The target was a DUF1524 domain-containing protein from Bacillota.

Target sequence: MIKFHQDHMYPYSAFDHTKELKNLTLPNGETPNDKKIEEWKKKRNTLANLQLLEGGENQSKKDTSLEDWLVANKATVKYLPDEIDFKLENFDEFLEKRKKLMVNELVKILGATEDDEASEAETV

Starting binder sequence: QRPLATYDVEMELPNGAILRARVTRLKDDPPPRFDIEVRPEGEVDDDAIHMFAYLALGFALDEIARQQ

The predicted pose of the binder on its target:
Amino acid sequence: MIKFHQDHMYPYSAFDHTKELKNLTLPNGETPNDKKIEEWKKKRNTLANLQLLEGGENQSKKDTSLEDWLVANKATVKYLPDEIDFKLENFDEFLEKRKKLMVNELVKILGATEDDEASEAETV
Amino acid sequence: QRPLATYDVEMELPNGAILRARVTRLKDDPPPRFDIEVRPEGEVDDDAIHMFAYLALGFALDEIARQQ
């Protein structure tokens, strides 16, 4: 049996500070509007922003920025996008790239084991 | 630390190995927190165990979203 605990790649609380978020410059040169910020708040707890940390005594990443946390922990991170700055304004690109990496790994695992039923699941 | 909910997920691989996971939603108010236990039966490598843990977590998140 292997145990994991869930943590956030981009910190959950980073998206609560609306005034600070509106000072960011998105990759397209615009500032985030209220709709964008609401979308980010909905996306922060989706699988592409979550990681699984093995073991019990690892210090929680908590509110540490992804950039800072990666300085010491990059080698343990699964599905980390390669060519991206891990700044808040790049959150949409981060999610999209990480999702692709996770899907590619899933396809590889299913292809190596051939024809798994993709949604075979049991809820108790 | 009493769990708010528990989700059990199972997947059989073509080689006959079985992956079972239990996703436990812990008592929390934003952010929600989860523990995941994976119990492999048969020959399963670490990459498959880790991906299955993510799939099990994703399933639990989808179920929570559907309840709202």
């Amino acid at each position: 049996m292997i145990k994991f605990h869930q943590d956030h790649m981009y910190p959950y609380s980073a998206f609560d500070h609306t005034k600070e978020l509106k000072n960011l410059t998105l990759p397209n040169g615009e500032t985030p509007n209220d709709k964008k910020i609401e979308e980010w708040k909905k996306k922060r707890n989706t699988l592409a922003n979550l990681q699984l940390l093995e073991g019990g005594e690892n210090q929680s990443k908590k509110d540490t920025s992804l950039e800072d946390w990666l300085v010491a922990n990059k080698a343990t991170v699964k599905y980390l996008p390669d060519e991206i700055d891990f700044k808040l304004e790049n959150f949409d690109e981060f999610l999209e790239k990480r999702k692709k990496l996770m899907v590619n790994e899933l396809v590889k695992i299913l292809g190596a084991t051939e024809d798994d039923e993709a949604s075979e699941a049991e809820t108790v | 630390q009493r769990p708010l909910a528990t989700y059990d997920v199972e997947m059989e691989l073509p080689n006959g190995a079985i992956l079972r996971a239990r996703v436990t939603r812990l008592k929390d108010d934003p952010p929600p927190r989860f523990d995941i236990e994976v119990r492999p039966e048969g020959e399963v490598d670490d990459d498959a165990i880790h991906m299955f843990a993510y799939l099990a977590l994703g399933f639990a998140l989808d179920e929570i979203a559907r309840q709202q």

All structures and binding effects described here were predicted by computation, and none was measured.

## Design 1: I49V/M51N/Y54E/L55M

Four swaps altered the helix of the starting binder, which was the initial reference. I49 had contacted target I2 and F4, while M51 and L55 met the target helix around L106. Y54 had lain against target L50, Q51, L52, Y79 and M102, hydrogen bonding to R98 and the L52 backbone. The swaps were predicted to weaken binding greatly and were discarded. No reliable binding arrangement emerged, plausibly because polar asparagine and charged glutamate suited this largely hydrophobic surface poorly.

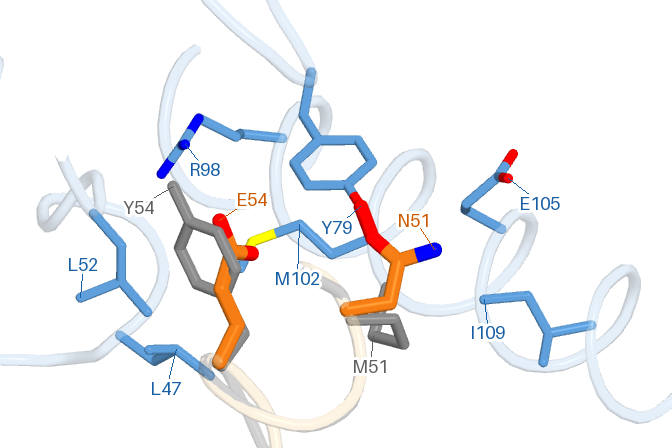
Y54E and M51N near target L52, Y79, R98 and M102, with old side chains in gray, new ones in orange and target residues in blue. Here and below, any dashes link polar atoms that lie close in one sampled model; the text counts only contacts that most of the models share.

## Design 2: E10K/P14K

Neither binder E10 nor P14 had touched the target consistently. With both lysines in place, predicted binding was about the same as for the reference, which was retained. K14 only grazed target L110 and G111, and K10 found no partner, suggesting that these charges lay too far out to matter.

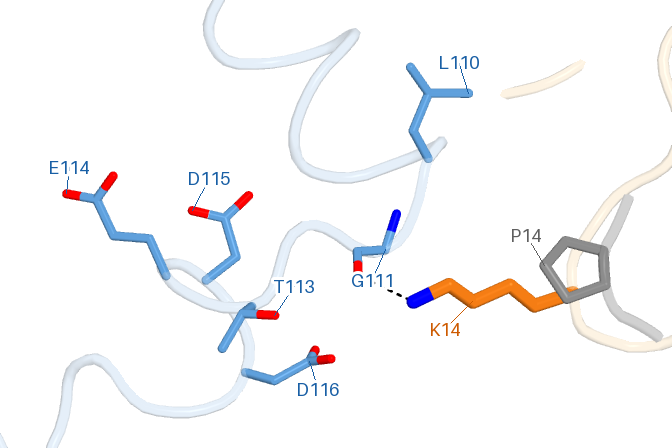
P14K with target L110, G111 and T113.

## Design 3: D29G/L61K

Binder D29 had made no lasting contact, and L61 had brushed target N45, L47 and L50. Computed binding after the swaps improved, and this design became the reference. K61 hydrogen bonded to the target N45 backbone and rested against L47, while G29 remained uninvolved. Lysine's hydrocarbon stem and polar tip probably suited this mixed surface, although contacts also shifted elsewhere: binder D35 gained a salt bridge to target K3, and binder F34 lost its backbone bond to target Q6.

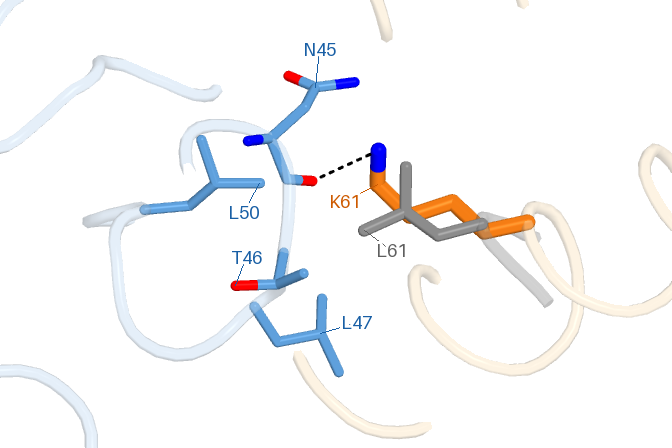
L61K with target N45, L47 and L50.

## Design 4: M11T/P14R

In the reference, binder M11 had skimmed target L110 and P14 had rested on it. The pair of swaps left predicted binding essentially unchanged and was not kept. T11 lost touch with the target and R14 reached target T113 instead, apparently an even exchange at the periphery.

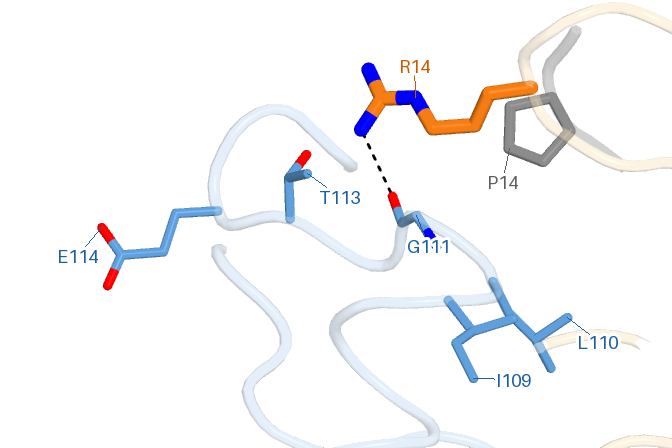
P14R with target L110 and T113.

## Design 5: I36M/Y54F

Binder I36 had met target F4 through both backbone bonding and packing. Y54 had sat among target L47, L50, L52, Y79 and M102, hydrogen bonding to R98 and the L50 backbone. With these swaps in place, modelled binding was weaker, so the reference stood. M36 added contacts with target H5 and L52, and F54 kept most of the ring's packing but neither hydrogen bond. The missing hydroxyl was a likely cause, though the salt bridge from binder D35 to target K3 also disappeared.

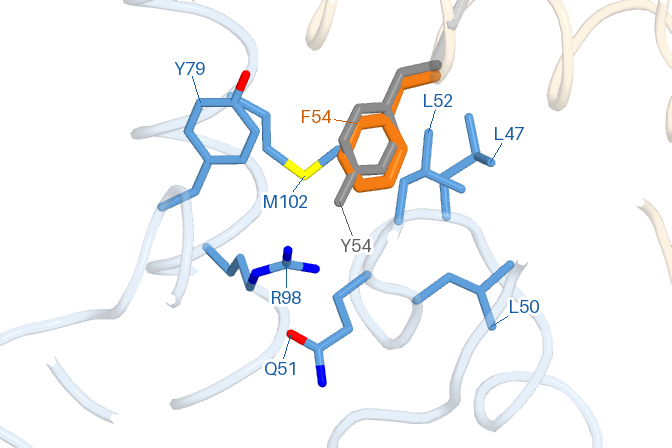
Y54F with target L50, L52, Y79, R98 and M102.

## Design 6: Y54V/K61R

These swaps replaced the same tyrosine and binder K61, which had engaged target N45 and L47. Predicted binding deteriorated, and both were dropped. R61 preserved the bond to the N45 backbone, but V54 reached only target L52. Valine was presumably too short to fill the tyrosine's site, and it lacked a side-chain hydrogen-bonding group.

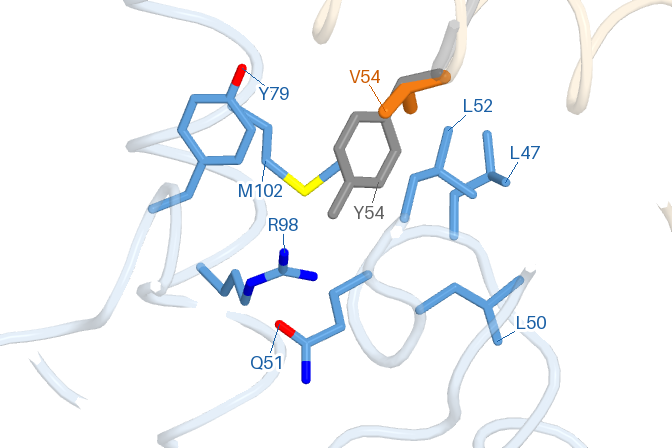
Y54V with target L50, L52, Y79 and R98.

## Design 7: R2P/P32A/R33Q/A53G

Binder R2 had been uninvolved in the interface, P32 had bonded through its backbone to target Q6, R33 had formed a salt bridge with target E57, and A53 had touched target F4. Together the swaps strengthened predicted binding and were carried forward. A32 kept the Q6 bond, P2 and Q33 had no steady partners, and G53 lay lightly against target L52. Binder F34 regained its backbone bond to Q6. Better pairing of the binder and target strands may have outweighed the loss of the salt bridges to target E57 and K3, but no single swap could be credited.

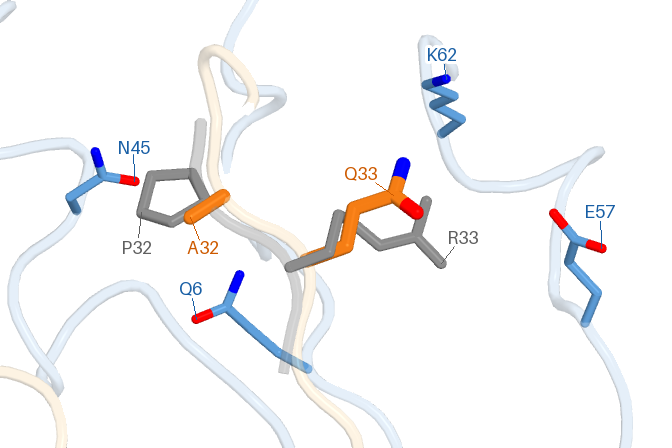
P32A and R33Q with target Q6, N45 and E57.

## Design 8: D47Y/A48S/H50E/K61S

Binder D47 had formed a salt bridge with target K78, A48 had touched target I109, H50 had contacted target F4 and K78, and K61 had by now bonded to target Q6. With the swaps in place, computed binding was much weaker, and the reference was unchanged. Y47 lay against target K78 and E105, S48 stayed on I109, and E50 took over the salt bridge, while S61 lost contact. Shortening residue 61 and placing polar groups beside F4 and I109 could each have contributed.

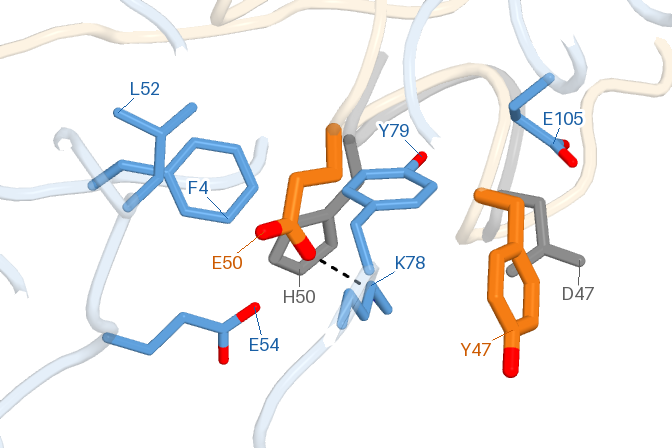
H50E and D47Y with target F4, K78 and E105.

## Design 9: D35W/G53I

Binder D35 had only brushed target F4 and H5, as G53 had target L52. Predicted binding after these swaps deteriorated sharply, and they were set aside. W35 covered target K3 and H5, and I53 met F4 and L52, but binder I49 lost target I2 and F4, and the K78 salt bridge broke. The added bulk, perhaps especially at 53, may have displaced the binder helix.

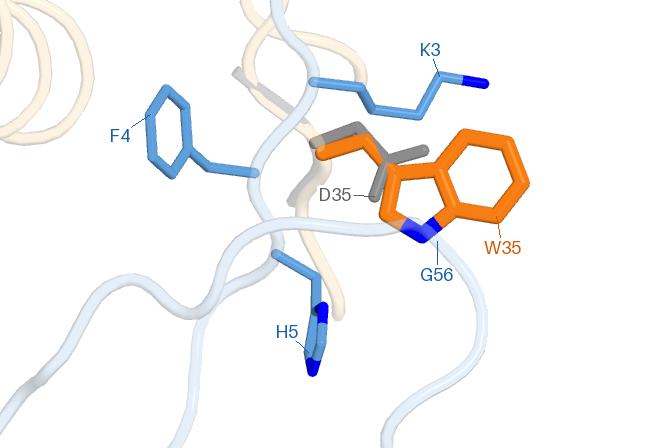
D35W with target K3, F4 and H5.

## Design 10: L13E/H50R

Binder L13 had made glancing contact with target I109, and H50 had rested against target F4 and K78. The swaps left modelled binding about level and were not adopted. E13 skimmed target T113, while R50 kept the histidine's partners and bonded to the target L52 backbone. That gain may have been offset as binder P14 lost target L110 and binder I49 lost F4.

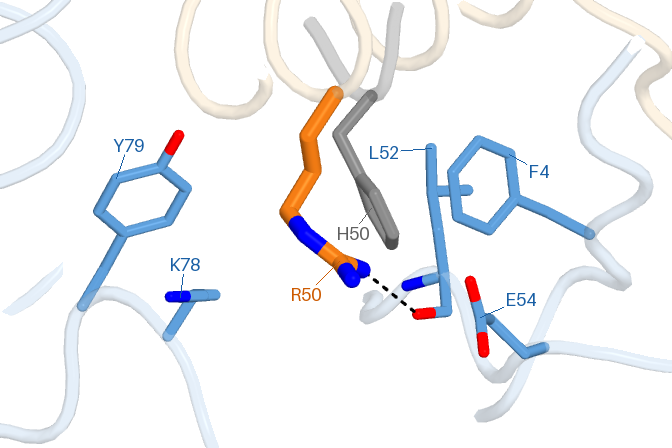
H50R with target F4, L52 and K78.

## Design 11: M11D/K61R

Binder M11 had lain on target L110, and K61 had bonded to target Q6. With both swaps in place, predicted binding resembled that of the reference, which remained. D11 made no steady contact, while R61 bonded to the target N45 backbone and touched L47. Arginine thus seemed an acceptable substitute for lysine, pointing to Y54V as the likelier liability in design 6.

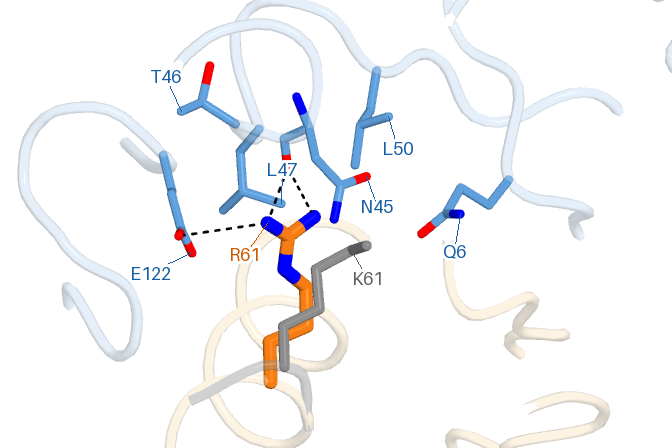
K61R with target Q6, N45 and L47.

## Design 12: Y7W/D35V/D47K

Binder Y7 had lacked a target partner, and D35 had grazed target F4 and H5. D47 had paired with target K78 but also sat near the like-charged E105. Computed binding improved, making this the new reference. W7 stayed out of the interface, V35 settled against target K3 and H5, and K47 met E105. Relief of charge repulsion and valine's preference for strands were both plausible explanations, though the swaps were not separated.

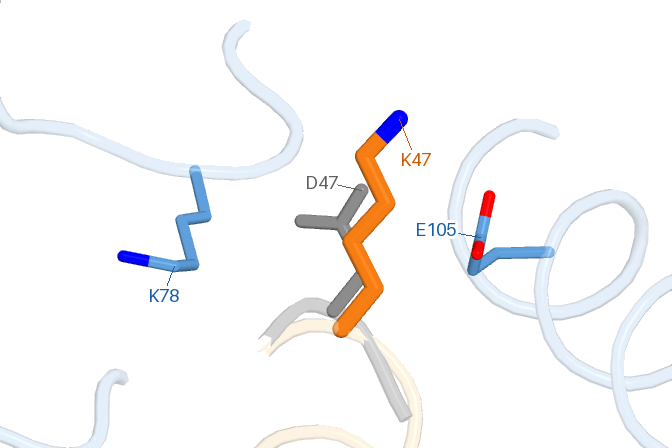
D47K with target K78 and E105.

## Design 13: P30Y/E37V/K47A/L57G

Binder P30 had contacted target Y12, E37 target M1 and K3, K47 target E105, and L57 target Q6 and L47. The swaps greatly weakened predicted binding and were abandoned. V37 retained its neighbours, but Y30 lost contact, A47 made only light contacts, and G57 offered just a backbone bond to Q6. Packing was probably lost at several sites at once, and glycine may also have loosened the helix.

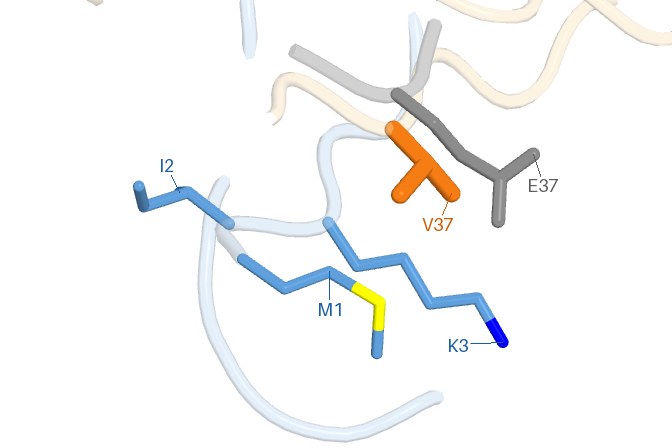
E37V with target M1, I2 and K3.

## Design 14: L13I/P30N/P31V/D62E

Binder P30 and P31 had rested on target Y12, with P31 also touching H8. L13 had skimmed target I109, and D62 had no partner. With these swaps in place, modelled binding was far weaker, and the reference was kept. I13 and E62 behaved like their predecessors, but N30 lost contact and V31 only grazed target Q6. Binder F34 moved its backbone bond from Q6 to target F4, suggesting that the prolines had helped hold the strands in register.

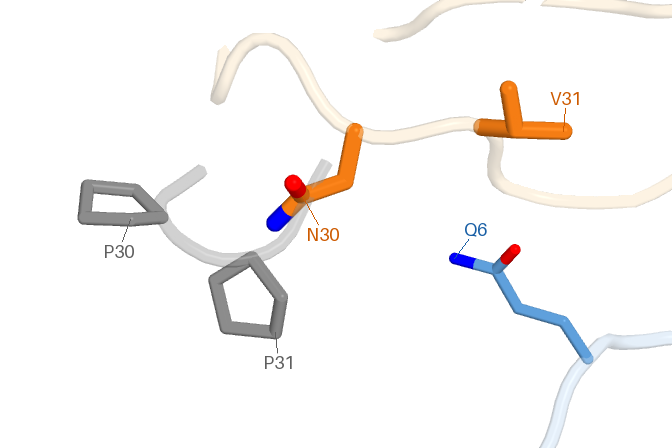
P31V and P30N with target Q6, the old binder being laid onto the new pose.

## Design 15: F34A/K61H

Binder F34 had packed against target Q6 and paired with its backbone, and K61 had also bonded to Q6. Predicted binding deteriorated markedly, and neither swap was retained. A34 and H61 preserved those interactions, and H61 added a bond to the target N45 backbone. Although binder P31 and H50 lost contacts with target H8 and L52, respectively, the interface did not readily explain so large a decline.

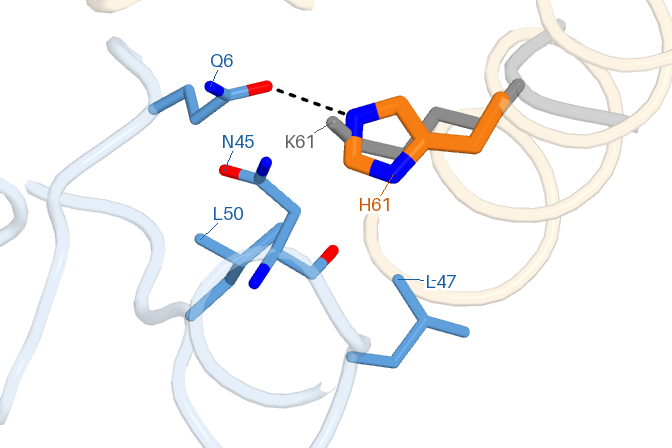
K61H with target Q6 and N45.

## Design 16: F34T/I36Y

Binder F34 and I36 had formed backbone bonds with target Q6 and F4, respectively. Replacing them weakened computed binding severely, so the reference stood. Y36 kept its bond and reached target Q6 and L52, but T34 was left with marginal contacts, and binder P31 lost target H8 and Y12. Read alongside design 15, this hinted that F34 supported the strand and its preceding loop, although neither design changed it alone.

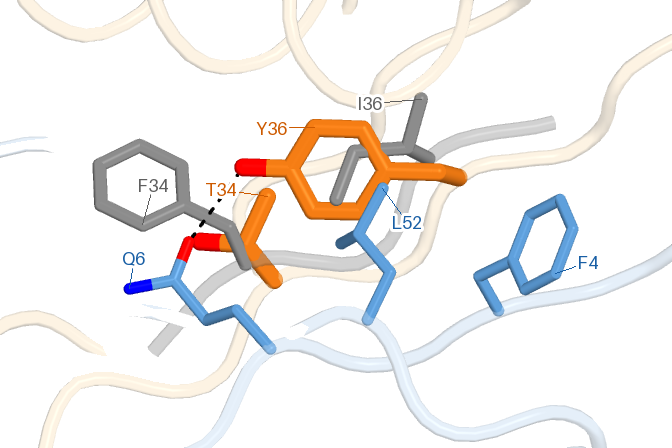
I36Y and F34T with target F4, Q6 and L52.

## Design 17: T24L/R39Y

Binder T24 had made no steady target contact, and R39 had lain against target M1. With these swaps in place, predicted binding was stronger, and both were kept. L24 remained outside the interface and Y39 still met M1, so the contacts left the gain unexplained. An aromatic ring may simply have suited methionine better.

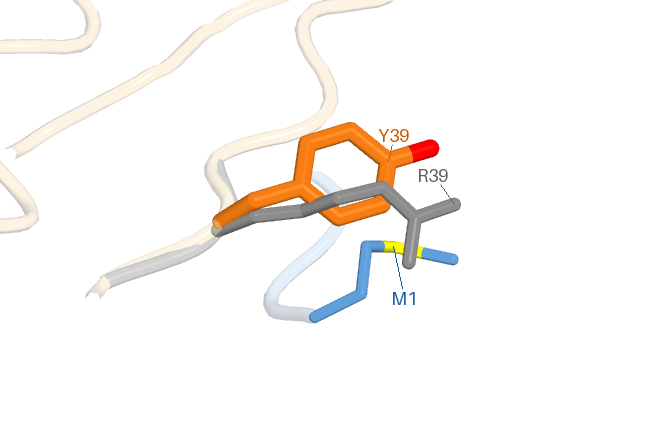
R39Y with target M1.

## The final binder and the target's preferences

Design 17 was the best overall, with a confidently modelled interface and much stronger predicted binding than the start. It combined the swaps of designs 3, 7, 12 and 17.

Final binder sequence: QPPLATWDVEMELPNGAILRARVLRLKDGPPAQFVIEVYPEGEVDDKAIHMFGYLALGFAKDEIARQQ

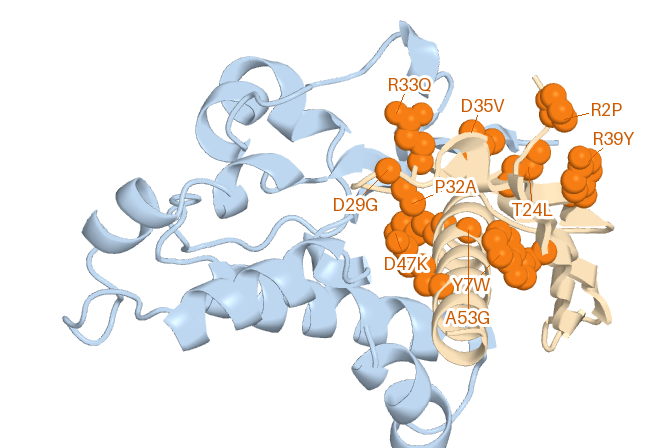
The whole final complex, with the target in pale blue, the binder in pale orange and side chains differing from the start as orange spheres.

The predictions favored a binder strand whose residues 34, 36 and 38 paired with the backbone of target Q6, F4 and I2. The best designs kept phenylalanine at 34 and prolines at 30 and 31 beside target Y12 and H8, and accommodated valine at 35 and tyrosine at 39.

On the binder helix, they favored tyrosine at 54, combining hydrophobic packing with hydrogen bonds to target R98 and the L50 backbone. Nonpolar residues at 49, 51, 55 and 57 surrounded it, with a small residue at 53, lysine at 47 near target E105, and lysine or arginine at 61. Peripheral binder positions 10, 11, 13 and 14 tolerated charge.

With the caveat that swaps were always tested in groups, the predictions argued against replacing Y54, F34 or the prolines at 30 and 31, crowding position 53, truncating 57 or 61, and introducing polar residues into the helix's hydrophobic face.